User: What is the target, and where does the binder sit?

Target: MSVIYKICTASEWHEAERSGAYRGSAVDRKDGFIHFSTAEQAAETASKWFAGQHDLVLVAIDGDALGARLKWEPSRGGALFPHLYGELLLQAVLRVDPLPLDTAGRHIFPQAMA

Starting binder: GSEEEERDRRNLRYLRRALRPAQAELRQARRKLREAKAAGEDYRYYAYQVKFNEDRIRRIRALIAEIRRR

Backbone model:
Amino acid sequence: MSVIYKICTASEWHEAERSGAYRGSAVDRKDGFIHFSTAEQAAETASKWFAGQHDLVLVAIDGDALGARLKWEPSRGGALFPHLYGELLLQAVLRVDPLPLDTAGRHIFPQAMA
Amino acid sequence: GSEEEERDRRNLRYLRRALRPAQAELRQARRKLREAKAAGEDYRYYAYQVKFNEDRIRRIRALIAEIRRR
């Protein structure tokens, strides 16, 4: 199982659960695909793009359930990042964890990441 | 329409499936909170997890009830 992660606001995730699909952040919609991270990429993503933000969640997703619309594409620095061309159907979601800030303003990740 | 009904059925399956893991996470967070307090360790993250999962379970149950009313 290839586990990938989405960092988003709690309000975005609550709306996805109300509507039945996650359609991406404003950045995702502008770029034309949903940005995900691997476990190894997630902390840097949080520090670069979400620094100091409250009320975030970390969503674990079964990448194998996403099919051909999930593509691993080079990004800045040349590493491959998982991109989903389409909406995220919630059947692929494995768990949802809080991503709170510590006293130094860094996000605290759950210990058990795949 | 029938697309809306199918979306509701799919979402209901997700919400029901998500409930048991959220309950398990709440039980684990409560246990870890008790253990950290007893050991005199920093328990703040576990307290946050308890509140998060209590809120999440409540929201999931409310959404299930809302869909069933449609």

Model: The target is a bacterial protein annotated as dihydroorotate dehydrogenase. The two-helix minibinder covers a target helix bearing His14, Glu17 and Arg18, and a stretch from Leu90 to Pro100 that includes a strand. All structures and effects here are computed, with no experimental confirmation.

User: What do Y14P and F52H do?

Model: Predicted stability is about unchanged, so neither is kept. On the binder's first helix, Tyr14 hydrogen-bonds to target Glu17 and rests against Leu90 and Val93; proline retains only Leu90. On the second helix, His52 loses phenylalanine's contact with target Val57 but hydrogen-bonds to the Val96 backbone, perhaps compensating.

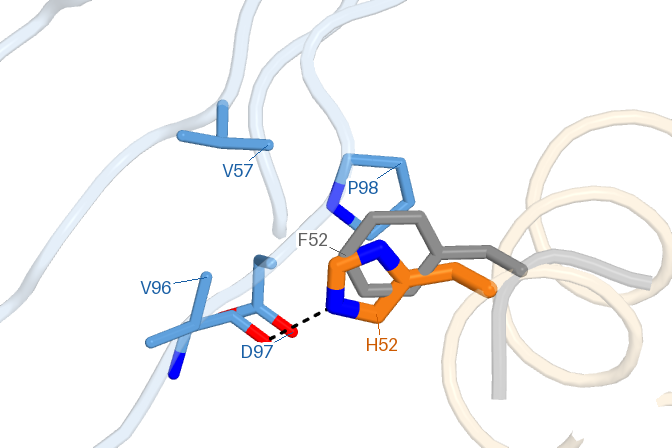
F52H near target Val57, Val96, Asp97 and Pro98, with the old side chain gray, the new one orange and target residues blue. In every panel, a dashed line is a polar contact in that particular model; the discussion ignores those that don't recur across predictions.

User: What about Y48M with F52L?

Model: The pair is computed to be neutral and is dropped. Binder Met48 covers target Pro98 and Pro100 as tyrosine does, while Leu52 trades Val57 for Val96. Nonpolar side chains without rings seem adequate here.

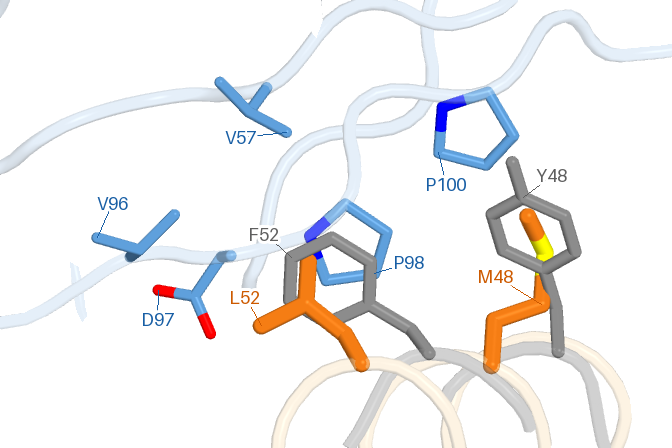
Y48M and F52L beside target Val57, Val96, Asp97, Pro98 and Pro100.

User: And L15I with R70A?

Model: These are predicted to destabilize the complex strongly. Binder residue 15 only grazes target Glu17 either way, and the terminal alanine loses a faint contact with Arg18. Binder Tyr14 also lets go of Glu17. Isoleucine's branching near the backbone may disturb the first helix, but the direct contacts explain little.

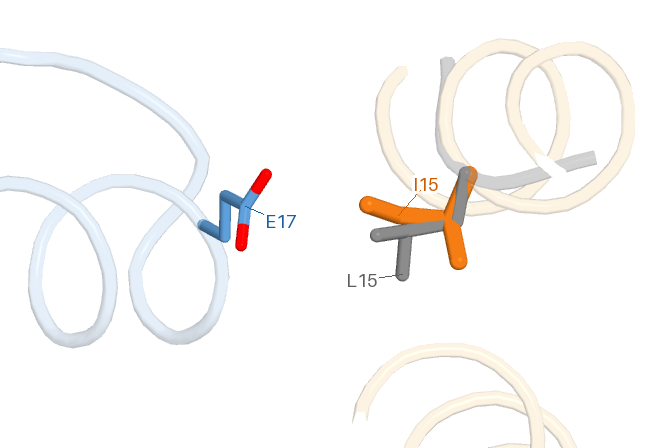
L15I next to target Glu17.

User: How does L15I fare with R59A?

Model: It is computed to be strongly unfavorable. Binder Ile15 now lies against target Glu17, but Asn11 loses its hydrogen bond to that residue's backbone. On the second helix, Ala59 hardly reaches target His14, which arginine covers. Either mutation could be responsible.

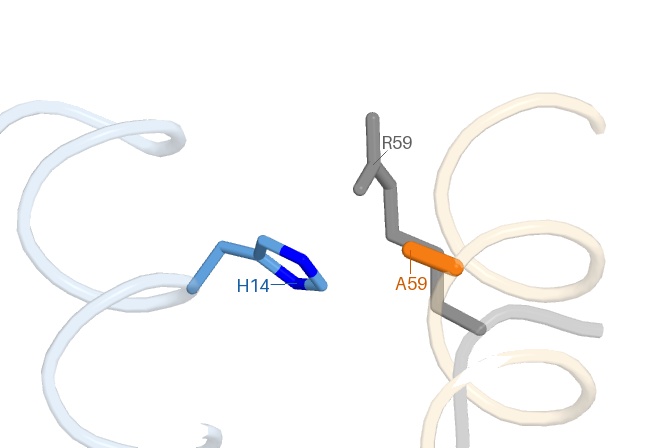
R59A opposite target His14.

User: What happens with F52P and R59Q?

Model: The mutant is predicted to destabilize the complex. Binder Gln59 still meets target His14, but Pro52 keeps only Pro98, losing Val57 and Asp97. Proline also lacks the backbone hydrogen that a helix needs, making it the likelier cause.

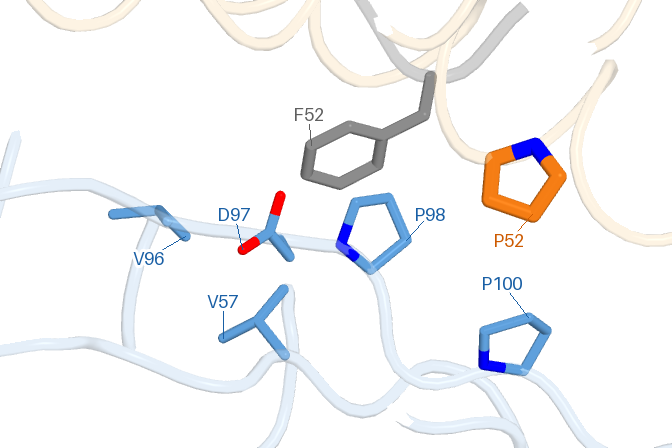
F52P with target Val57, Val96, Asp97, Pro98 and Pro100.

User: And L15I with R56N?

Model: The computed effect is strongly unfavorable. Binder Arg56 forms a salt bridge with target Glu17 and leans on Val96; the shorter asparagine does neither. Ile15 only brushes Glu17, and binder Tyr14 loses its hold there. L15I is common to these large losses, though never tested alone.

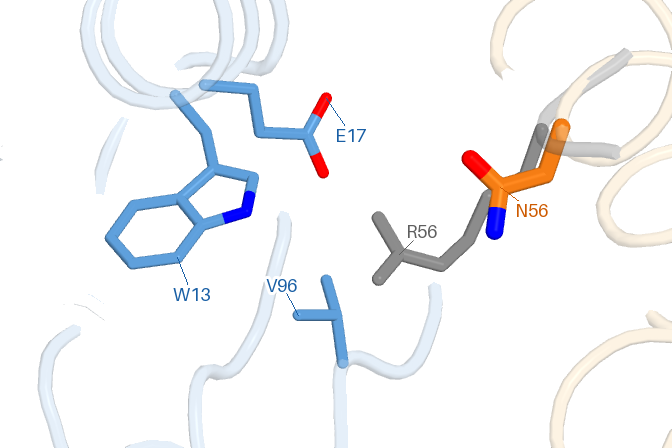
R56N facing target Trp13, Glu17 and Val96.

User: What do E25T and Y48A do?

Model: They are predicted to stabilize the complex, and this mutant becomes the working design. Threonine at binder position 25 gives up a salt bridge with target Arg95 but removes a negative charge near Asp97. Ala48 keeps only target Pro100, while binder Gln49 gains Pro98 and Tyr45 gains Pro110. Less repulsion or a closer fit could explain the gain.

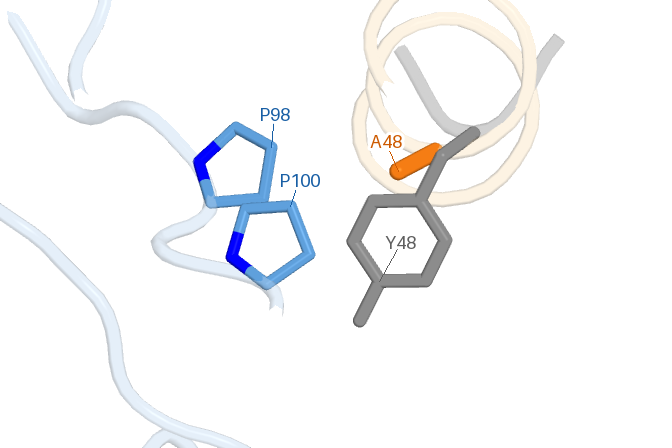
Y48A beside target Pro98 and Pro100.

User: What about R17Q with R44M?

Model: No clear change is predicted, so the working design stands. Binder Gln17 loses arginine's hydrogen bonds to the target backbone at Leu90, Gln91 and Val93. Met44 loses one to Leu101, stays against Asp102 and adds Ile108. That nonpolar contact may offset the losses, or those bonds may contribute little.

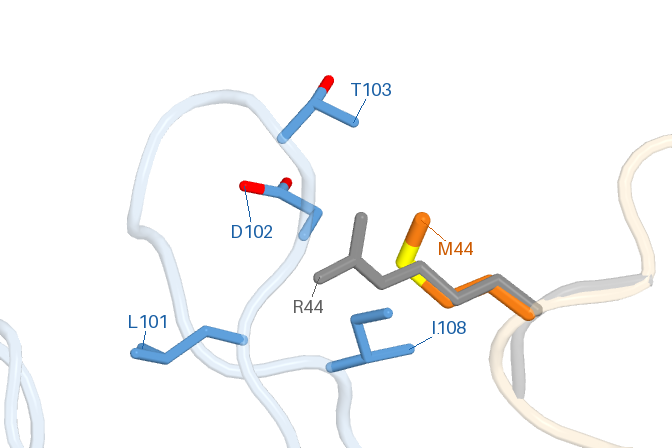
R44M among target Leu101, Asp102, Thr103 and Ile108.

User: And Y45I with F52I?

Model: A large destabilization is predicted, and the binder shifts position. Its Ile45 keeps target Ile108 and picks up Asp102, but loses tyrosine's contacts with Pro100 and Pro110. Ile52 retains only Pro98 from the patch under phenylalanine. Compact, branched side chains probably cover these surfaces poorly.

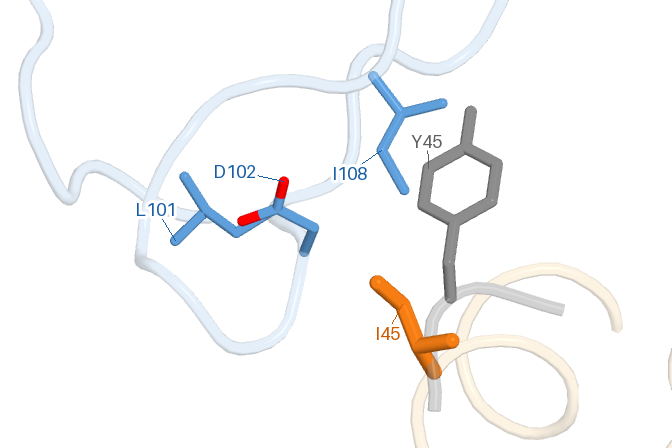
Y45I near target Leu101, Asp102 and Ile108, with the old binder laid onto the new pose.

User: How do R44I and R56Y fare?

Model: They are computed to be roughly neutral and are not adopted. Binder Ile44 exchanges target Leu101 and Asp102 for Ile108. Tyr56 keeps Val96 but loses arginine's salt bridge to Glu17. Binder Arg59 takes over that bridge, possibly compensating, while Tyr14 slips off Glu17.

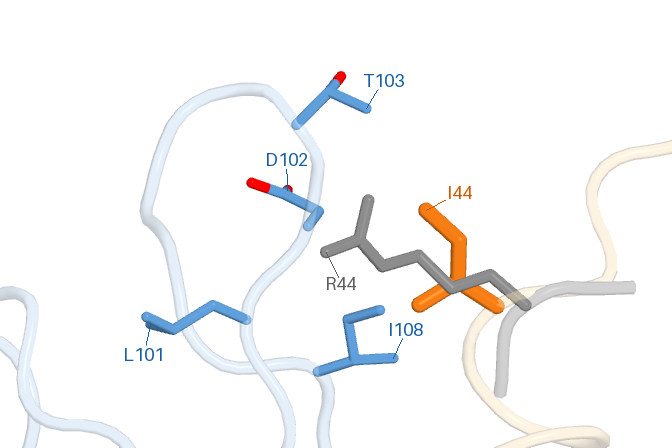
R44I by target Leu101, Asp102, Thr103 and Ile108.

User: And R56Y with P21I?

Model: This combination is computed to be favorable and becomes the working design. Binder Tyr56 now hydrogen-bonds to target Glu17 and lies against both Glu17 and Val96. Ile21 lightly touches target Leu94 and Arg95, where proline has no steady contact. Binder Tyr14 gains a hydrogen bond to Trp13, and Thr25 one to Arg95. Since R56Y is neutral alongside R44I, removing the proline may help by letting the first helix settle.

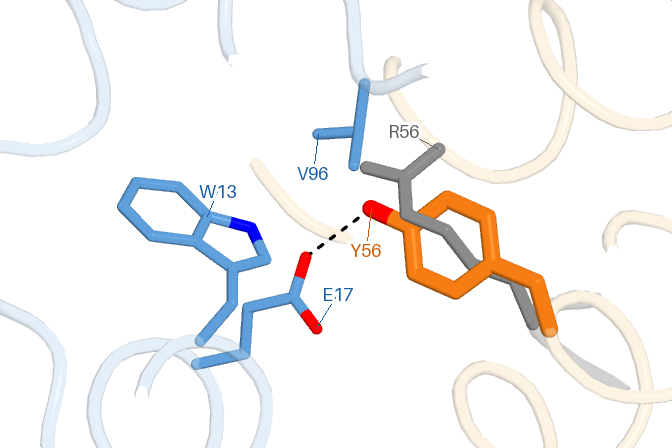
R56Y with target Trp13, Glu17 and Val96.

User: What do A38P and R59I do?

Model: They leave predicted stability about level and are set aside. Binder residue 38 has no steady target contact before or after. Ile59 rests on target His14 as arginine does, suggesting that this contact needs no positive charge.

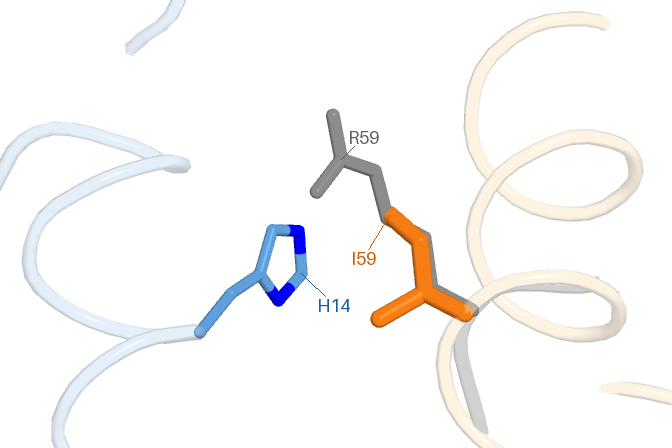
R59I against target His14.

User: What about Y14I with Y45L?

Model: The mutant is predicted to destabilize the complex severely, with no reliable binding arrangement. Binder Tyr14 hydrogen-bonds to target Trp13 and Glu17, while Tyr45 bonds to the Pro98 backbone and covers Pro100, Ile108 and Pro110. Neither replacement has a ring or hydroxyl. Given the neutral mutant containing Y14P, position 45 may matter more.

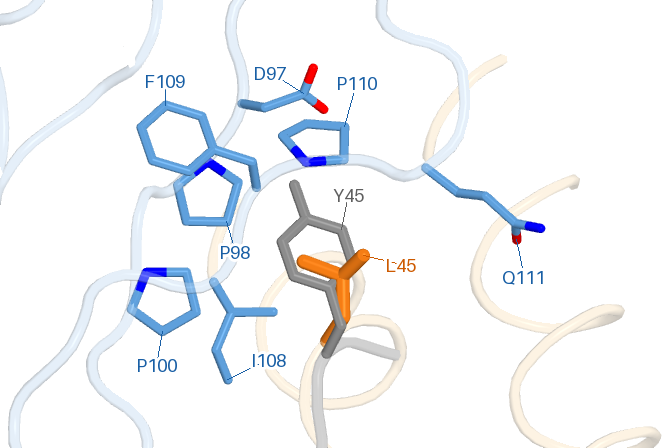
Y45L near target Asp97, Pro98, Pro100, Ile108, Phe109, Pro110 and Gln111.

User: And I21E with R59L?

Model: These are computed to be highly unfavorable, and the binder's placement is too uncertain to read new contacts. Its Glu21 puts a charge where isoleucine skims target Leu94 and Arg95, and Leu59 replaces the arginine on His14. Isoleucine's tolerance at 59 points tentatively to Glu21 as the cause.

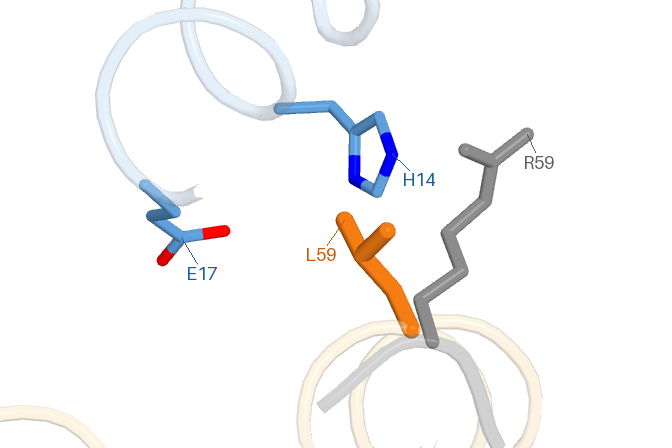
R59L near target His14 and Glu17, with the mutant laid onto the earlier design's pose.

User: What happens with Q49S and R69A?

Model: The computed effect is negligible, and neither is kept. Binder Ser49 only grazes target Pro98, which glutamine presses against, so that contact seems dispensable. Residue 69 has no steady target contact in either form.

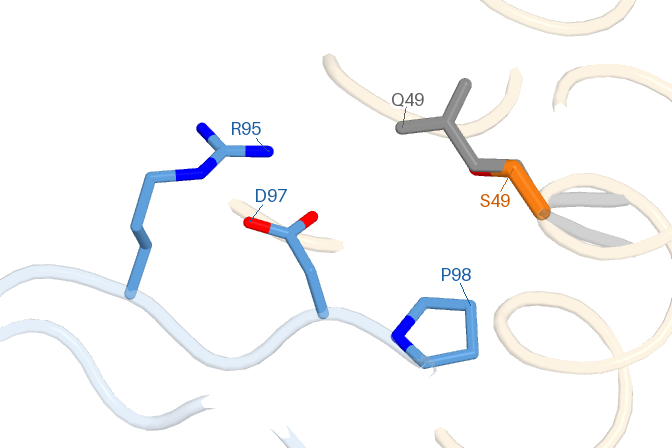
Q49S beside target Arg95, Asp97 and Pro98.

User: And Y56L with R59A?

Model: Together they are predicted to destabilize the complex. Binder Leu56 loses tyrosine's Val96 contact and its hydrogen bond to target Glu17, and Ala59 scarcely reaches His14. Binder Tyr14 also loses its bond to Trp13. Both replacements seem too short to span the gap.

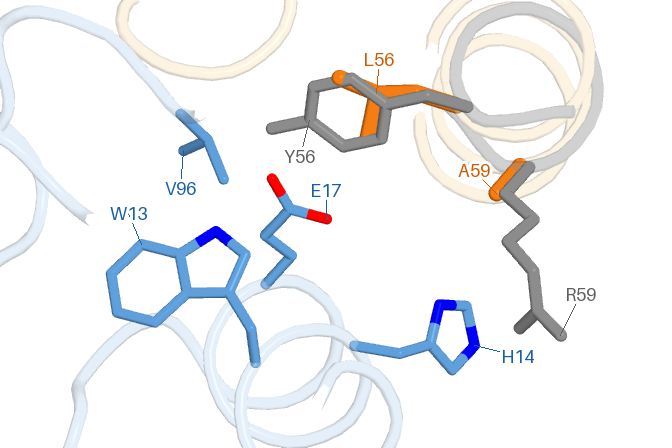
Y56L and R59A opposite target Trp13, His14, Glu17 and Val96.

User: Which design is best overall?

Model: The working design carrying P21I, E25T, Y48A and R56Y is computed to be far more favorable than the start, with a confidently predicted interface.

Final binder: GSEEEERDRRNLRYLRRALRIAQATLRQARRKLREAKAAGEDYRYYAAQVKFNEDYIRRIRALIAEIRRR

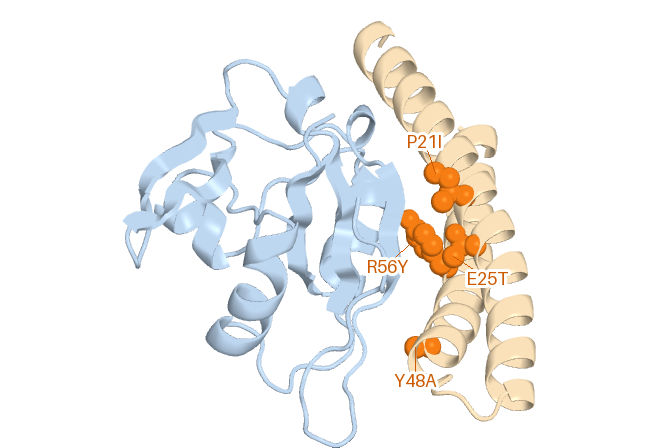
The whole final complex, with the target pale blue, the binder pale orange and side chains that differ from the start as orange spheres.

User: What does this target want from a binder?

Model: With the caution that every mutation is paired with another, the predictions favor tyrosine at binder position 45, over target Pro100, Ile108 and Pro110, and phenylalanine at 52, over Val96 to Pro98, where leucine or histidine also seems tolerated. Target Glu17 suits hydrogen-bonding side chains with reach, supplied by binder Tyr14 and Tyr56, though Tyr14 appears less essential. Binder position 59 seems to need enough bulk to cover His14.

The predictions also favor binder Ile21, an uncharged Thr25 near target Arg95 and Asp97, and a small Ala48 against Pro100. They argue against binder mutants with isoleucine at 15, glutamate at 21, isoleucine or leucine at 45, proline or isoleucine at 52, asparagine or leucine at 56, or alanine at 59.